# Nanobody design against a Pseudomonas NYN domain protein

The target is an NYN domain-containing protein from Pseudomonas, and the sequence used here may cover just one domain.

Target sequence: MRTAFFVDGYNLFYGLLAGTPYKWLNLKGLLAHVAHIENPQSSIISVDYFTSKLEEKETDVHIAISMYRTATKQAALEVHDRIEQLALASSDTDMTPALKAIREDFPDITIGVILPHRAELNCPSPGSLKEHSHWMRRVISAEELQSHQFPERVPTRKTPAIKPDYW

Starting nanobody (VHH): QVQLVESGGRLVQTGGSLRLSCAASGDTFSIVLSGWFRQAPGKEREFVAAIIRRIDSTYYADSVAGRFTISRDNAKNTVALQMNSLKPEDTAIYYCAALTRGRGRRGFDYWGQGTQVTVSS

Co-folded model of the target and the binder:
Amino acid sequence: MRTAFFVDGYNLFYGLLAGTPYKWLNLKGLLAHVAHIENPQSSIISVDYFTSKLEEKETDVHIAISMYRTATKQAALEVHDRIEQLALASSDTDMTPALKAIREDFPDITIGVILPHRAELNCPSPGSLKEHSHWMRRVISAEELQSHQFPERVPTRKTPAIKPDYW
Amino acid sequence: QVQLVESGGRLVQTGGSLRLSCAASGDTFSIVLSGWFRQAPGKEREFVAAIIRRIDSTYYADSVAGRFTISRDNAKNTVALQMNSLKPEDTAIYYCAALTRGRGRRGFDYWGQGTQVTVSS
């Protein structure tokens, strides 16, 4: 399934990464891994990353509009070029109206939700996001985070003194 | 259970303008996407423009971008295509199309009968 990812950056950072040694994350690699486990037919077409650092109130509106526009645009494409799956990386229940609208208007599109929750924290799964998705990943393990870190040793000089050590 | 009726197709000169209209009737609240397609003789039907009902977002084929404008009139259940800077290659039968809720698998599921647009040199 040709997949577009929509990532709530603020929600992901504070749900998975803050206070951990795993901030050097290969996000695309992690998302591909999770989507393949939950839906083995998944292939990554795009990853749209939405940061809340600039406009926290407007981030969920931007994600919602982007997801709905993407879903609707597929009707104008040739069948083999269409996005078939939308995957949301967020636990924010303010996204529920967008998932509901896509399910009602485009029932042939598969909706996945990836909750940015660590396995050792017993975080509840939002029922409304689960109700309006076809699959949900409830937790991301420390092993999954560790195995999707970017390498620290690159041919070009990376400035470790600039990277926040407290991350 | 949606009927679409196009109007406004005619002969115009190169560089001219033309406005097409599509009146929708029946279960019009089920429409989630309205669009225009065209078919020239001997060619396959091709996408021209579309408008999303819920958020009024518009899409255009590259061949018409900047020259054509799609719009909606909510009060009259009509969709219009304003065509400017017309070229002979815009000569085609123009079809209004609608995608209704729950029918997105196969693309647009309701079609009008078409209106002929002819652009002369």

One part of the target site is a helical surface carrying Tyr68, Arg69, Thr72, Lys73, Ala75 and Ala76. The other runs from the acidic helix residues Glu104 and Asp105 into a loop containing Phe106, Pro107 and Asp108. The starting nanobody meets the first part mainly through CDR2, while CDR1 and CDR3 reach both. Numbering is sequential along each chain and follows no antibody scheme.

All structures are models, and the binding effects estimated from them have not been tested experimentally. Each mutant is made from the running best, initially the starting nanobody, and compared with it.

## 1. G102Y

In the G102Y mutant, predicted recognition of the target is poorer. Gly102 in the binder's CDR3 only grazes target Glu104, Asp105 and Pro107, and with tyrosine there the nanobody has no reliable placement. The loop may lack room for a large ring, and the substitution is dropped.

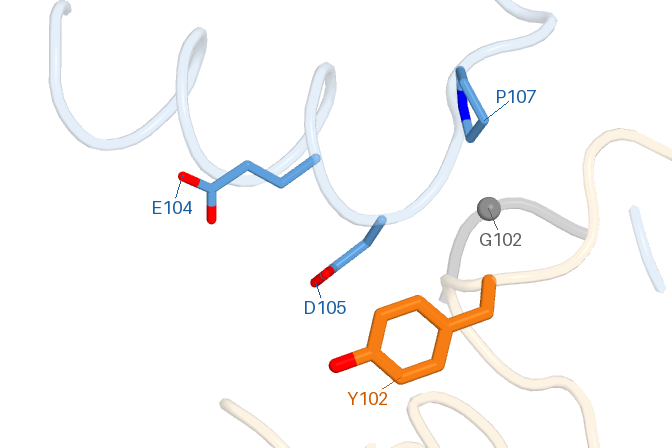
G102Y is shown with the old residue in gray, the new side chain in orange and target Glu104, Asp105 and Pro107 in blue. Dashes in these pictures mark polar contacts in a single prediction; some don't hold up in repeat predictions, and the text doesn't count them.

## 2. G102P

For binding to the target, G102P is predicted to be harmful. Proline restricts the backbone where the lightly contacting glycine leaves it free, and the modeled complex becomes uncertain. The loop in its present sequence may not accommodate that restriction, so the running best is unchanged.

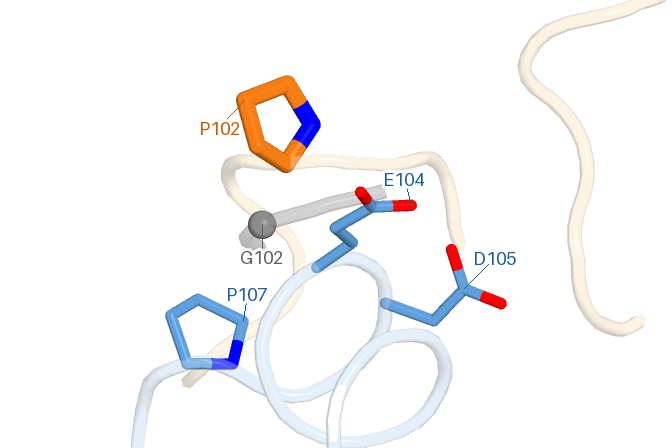
G102P is shown beside target Glu104, Asp105 and Pro107.

## 3. R103G

The computed effect of R103G on binding is negative. Binder Arg103 in CDR3 has no lasting contact with the target, yet replacing it with glycine leaves no dependable pose. The contacts do not explain this loss, and the starting nanobody stays.

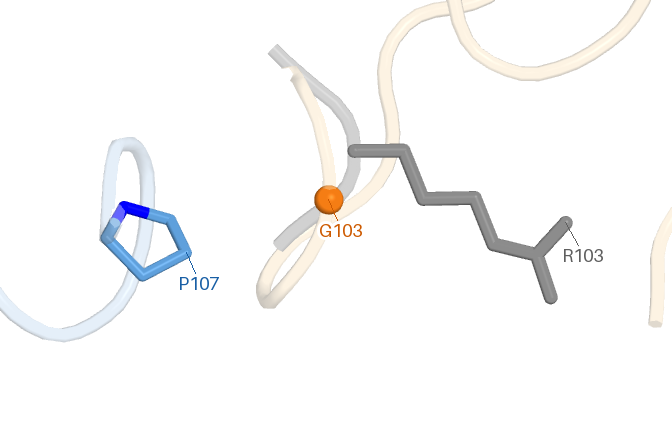
R103G is shown with target Pro107.

## 4. L33F/I52F/G107Y

Binding under L33F/I52F/G107Y is predicted to be impaired. In the running best, binder Leu33 rests on target Thr72, binder Ile52 lies against target Tyr68, Arg69 and Thr72, and binder Gly107 skims target Ala75 and Arg82.

The mutant cannot be placed with confidence and is discarded. Three new aromatic rings may crowd the helical surface, though none can be blamed individually.

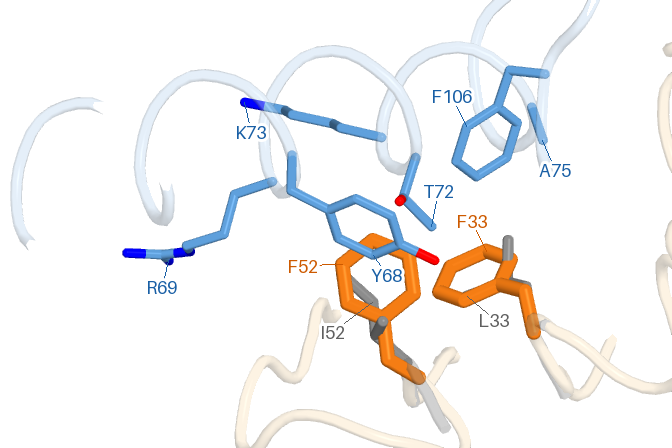
I52F and L33F are overlaid on the earlier pose, near target Tyr68, Arg69, Thr72 and Lys73.

## 5. V32I/G102P/R103G

Under V32I/G102P/R103G, the interface is expected to become much stronger. In CDR1, Ile32 keeps valine's contacts with target Asp105 and Phe106. In CDR3, Pro102 now packs against target Pro107, and Gly103 forms a backbone-to-backbone hydrogen bond with target Asp105. Binder Leu99 also reaches target Ala75, and the backbone of binder Gly104 bonds to target Arg82, while framework Phe47 leaves target Ala76.

G102P and R103G are each unfavorable alone, so their effects appear to depend on context. A rigid proline beside a flexible glycine may allow a turn that presents the backbone to the target, although the share owed to V32I is unknown. This mutant becomes the running best.

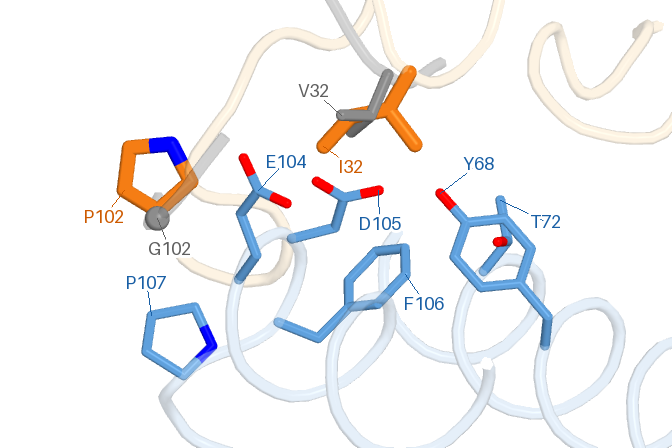
V32I and G102P are shown with target residues including Asp105, Phe106 and Pro107.

## 6. T28I/F29D

The prediction for T28I/F29D is a probable gain in affinity. Neither CDR1 position touches the target consistently, before or after. Elsewhere, binder Arg105 gains a salt bridge to target Asp108, but the contacts do not reveal how either substitution would cause this. Both are carried forward.

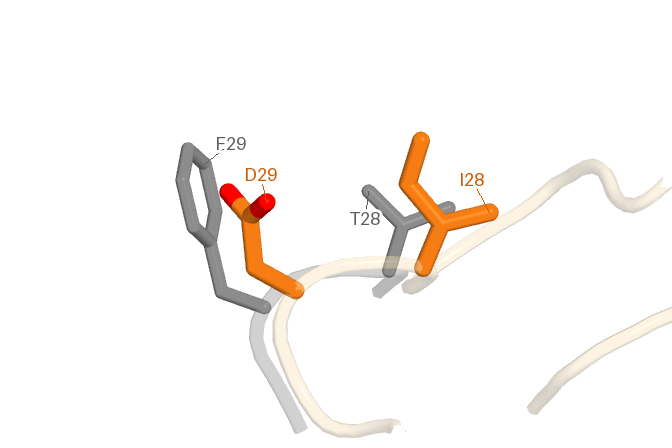
T28I and F29D are shown, with no target residue close enough to draw.

## 7. G103R

In the G103R mutant, modeled recognition of the target is far poorer. Restoring the original arginine removes the backbone hydrogen bond to target Asp105, and the long side chain finds no stable partner. New packing of binder Tyr59 against target Arg69 does not make up for it.

This reversal isolates binder Gly103 as important in the current loop, probably because glycine readily adopts the backbone shape needed next to Pro102. Glycine is retained.

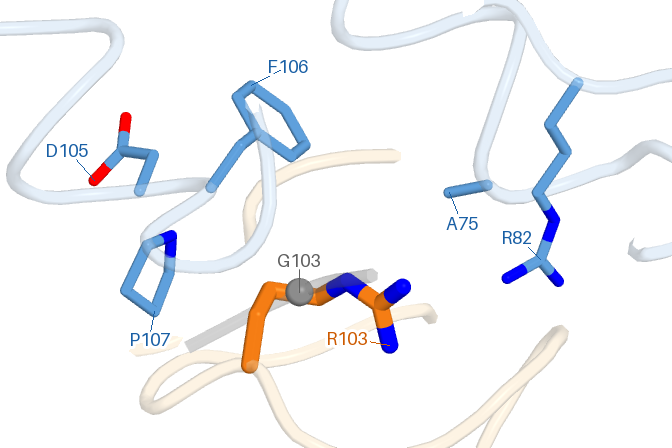
G103R is shown with target Ala75, Arg82, Asp105, Phe106 and Pro107.

## 8. I55V/R101G/G103K

For predicted binding, I55V/R101G/G103K is very harmful. Beforehand, binder Ile55 packs against target Tyr68 and Arg69, while binder Arg101 and Gly103 hold target Asp105 through a salt bridge and a backbone hydrogen bond, respectively.

The mutant has no trustworthy pose and is set aside. Disrupting both links to the aspartate is a plausible cause, but the shorter valine in CDR2 could also contribute.

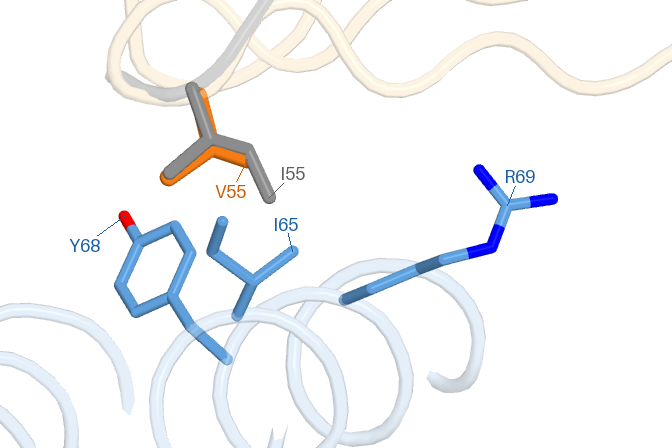
I55V is overlaid on the earlier pose beside target Ile65, Tyr68 and Arg69.

## 9. L33F/S57D/T58I

The predicted effect of L33F/S57D/T58I on binding is strongly negative. Binder Phe33 extends leucine's contact with target Thr72 to Lys73 and Ala75. In CDR2, Asp57 replaces serine's hydrogen bond to target Arg69 with a salt bridge, while Ile58 loses the backbone bond that threonine makes to the same arginine.

Elsewhere, binder Phe47 and Phe108 gain packing against target Ala76 and Ala75. The backbone bond to target Arg82 shifts from binder Gly104 to Arg105, which loses its salt bridge to target Asp108. These mixed changes do not clearly explain so large a drop, and they show that added contacts need not improve a design. The mutant is dropped.

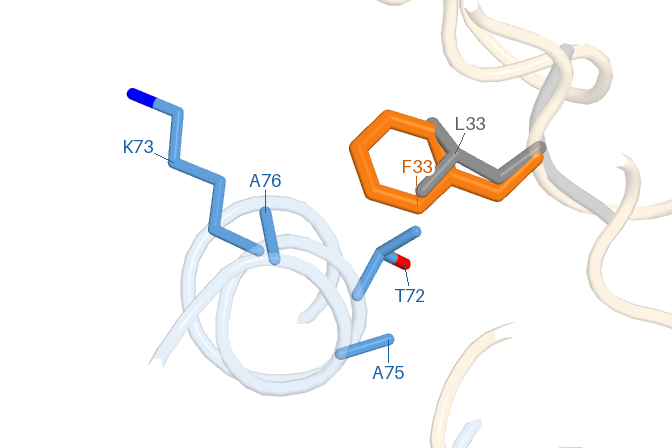
L33F is shown against target Thr72, Lys73, Ala75 and Ala76.

## 10. G107P

Computed binding under G107P is severely impaired. Binder Gly107 only brushes target Ala75 and Arg82, but with proline the model no longer settles on a convincing complex. The glycine probably matters for the shape or close approach it permits CDR3, and it stays.

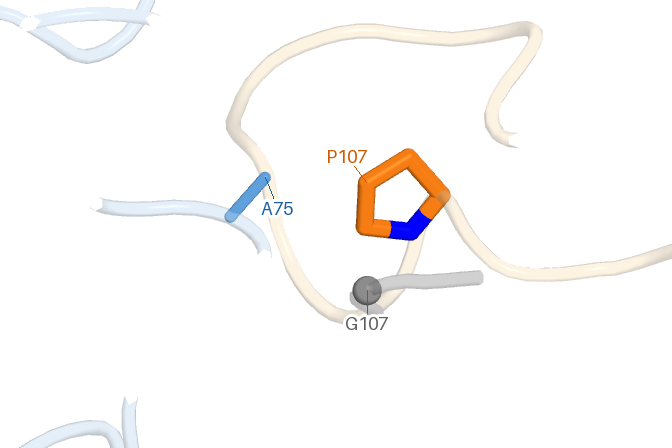
G107P is overlaid on the earlier pose next to target Ala75.

## 11. L33S

Under L33S, the interface is predicted to become stronger. The small, polar serine in CDR1 hardly reaches target Thr72, against which leucine packs. Meanwhile, binder Phe47, Ile55 and Leu99 gain contacts with target Ala76, Ile65 and Phe106, respectively. Binder Gly104 loses its bond to target Arg82, and binder Arg105 its salt bridge to target Asp108.

Less bulk here may let the surrounding hydrophobic side chains settle more closely onto the target. L33S joins the running best.

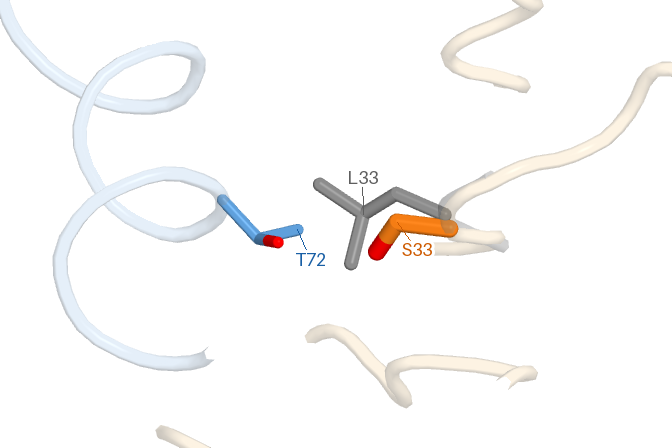
L33S is shown beside target Thr72.

## 12. R54K

R54K probably makes no real difference to predicted affinity. Arg54 in CDR2 lies against target Tyr68 and forms salt bridges with target Glu104 and Asp105. Lysine keeps the packing and the aspartate bridge but loses the glutamate, as does binder Arg101 its packing there.

A long, positively charged side chain seems sufficient beside this acidic patch. With no clear gain, the running best keeps arginine.

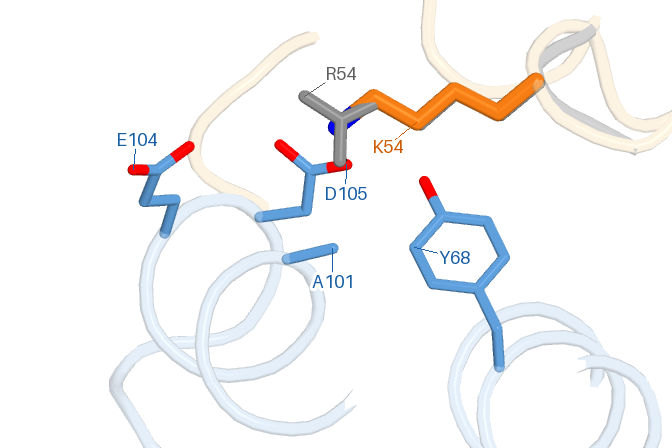
R54K is shown with target Tyr68, Ala101, Glu104 and Asp105.

## 13. S33G/I52Y/Y59V

In the S33G/I52Y/Y59V mutant, recognition is expected to be much poorer. Binder Ser33 has little contact to lose, but binder Ile52 sits against target Tyr68, Arg69 and Thr72, and binder Tyr59 covers target Lys73 and Ala76.

No reliable pose emerges, and the mutant is discarded. Tyrosine may be too large for the isoleucine's place and valine too short to replace the ring, though the three substitutions cannot be separated.

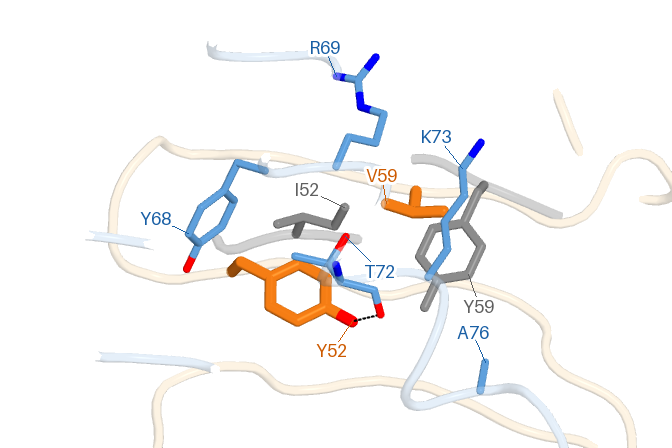
I52Y and Y59V are shown with target Tyr68, Arg69, Thr72, Lys73 and Ala76.

## 14. I55L/S57W

For binding to the target, I55L/S57W is computed to be very harmful. In the running best, binder Ile55 packs against target Ile65, Tyr68 and Arg69, and binder Ser57 hydrogen-bonds to that arginine.

The mutant's placement is uncertain. Exchanging a small hydroxyl side chain for a bulky indole could break the bond and crowd the helix, and leucine's different branching may also fit less well. Neither is kept.

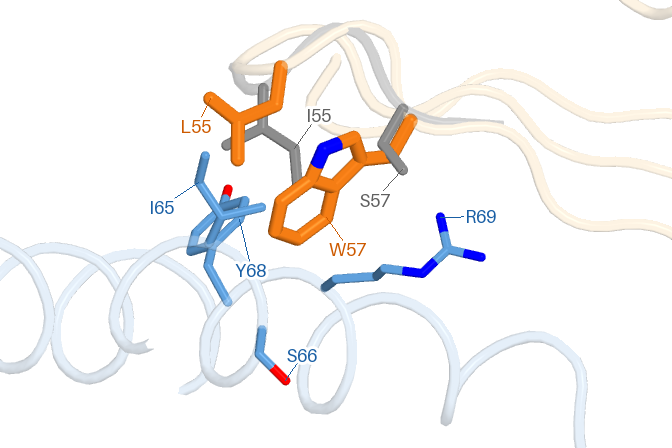
I55L and S57W are overlaid on the earlier pose beside target Ile65, Ser66, Tyr68 and Arg69.

## 15. I52Q/F108Y

The modeled effect of I52Q/F108Y on binding is strongly negative. Binder Gln52 still touches target Thr72 but gives up Tyr68 and Arg69. In CDR3, Tyr108 keeps target Ala75 but loses Ala76. Binder Ile55, Leu99 and Arg101 also lose contact with target Ile65, Phe106 and Glu104, respectively.

Both substitutions put polar groups where nonpolar side chains pack, which may loosen the wider interface. The running best is unchanged.

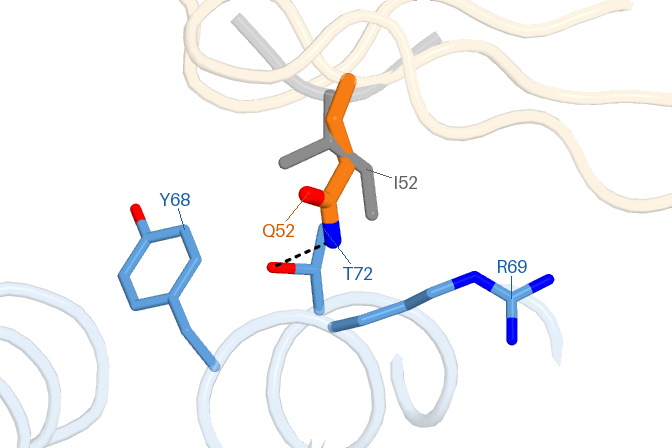
I52Q is shown with target Tyr68, Arg69 and Thr72.

## 16. I52A/G103S/G107A

Predicted binding under I52A/G103S/G107A is greatly impaired. Binder Ala52 reaches only Thr72 on the target, losing Tyr68 and Arg69. Binder Ser103 preserves the backbone bond to target Asp105 and adds packing against target Phe106, while binder Ala107 grazes target Ala75.

The backbone of binder Arg106 gains a bond to target Arg82, but binder Tyr59, Leu99 and Arg101 lose target Ala76, Phe106 and Glu104, respectively. Reduced packing at binder position 52 is a plausible cause, although either glycine replacement may contribute. The mutant is not kept.

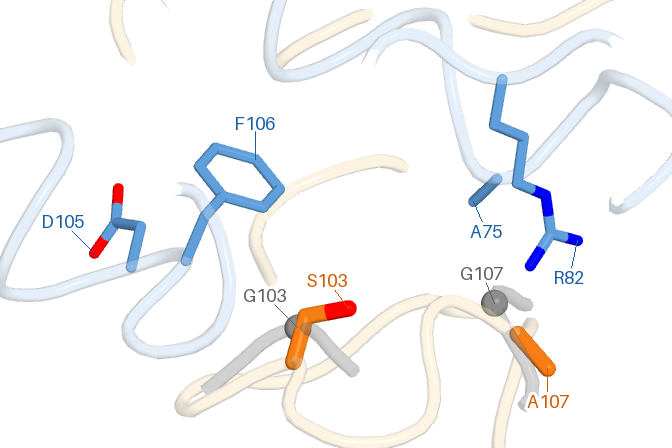
G103S and G107A are shown with target Ala75, Arg82, Asp105 and Phe106.

## Final design

The best design overall is mutant 11, which carries T28I/F29D/V32I/L33S/G102P/R103G and is predicted to bind far better than the starting nanobody.

Final sequence: QVQLVESGGRLVQTGGSLRLSCAASGDIDSIISSGWFRQAPGKEREFVAAIIRRIDSTYYADSVAGRFTISRDNAKNTVALQMNSLKPEDTAIYYCAALTRPGGRRGFDYWGQGTQVTVSS

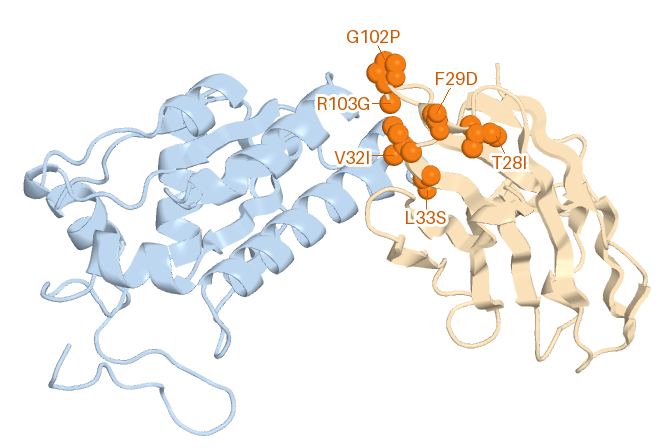
The final complex is shown with the target in pale blue, the binder in pale orange and side chains that differ from the start as orange spheres.

## What this target wants from a binder

Along the target surface from Ile65 to Ala76, the predictions favor closely fitted nonpolar packing. Binder Ile52 and Ile55 supply branched aliphatic side chains, while binder Phe47, Tyr59, Leu99 and Phe108 cover the region around the target's alanines. Binder Ser57 and the Thr58 backbone add hydrogen bonds to target Arg69, and a small serine is preferred to leucine at binder position 33.

Around target Asp105, the predictions favor positive side chains and backbone pairing. Arginine or lysine serves at binder position 54, alongside Arg101, with Ile32 providing nonpolar packing. Binder Pro102 and Gly103 meet target Pro107 and the Asp105 backbone, but their benefit appears only when introduced together with V32I. The binder's Ile28/Asp29 pair helps without steady contact.

The predictions argue against proline at binder position 107 and against arginine at 103 once Pro102 is present. Every mutant that replaces binder Ile52, or adds an aromatic ring at 33 or 57, also fares worse, though each carries other substitutions that may share the blame.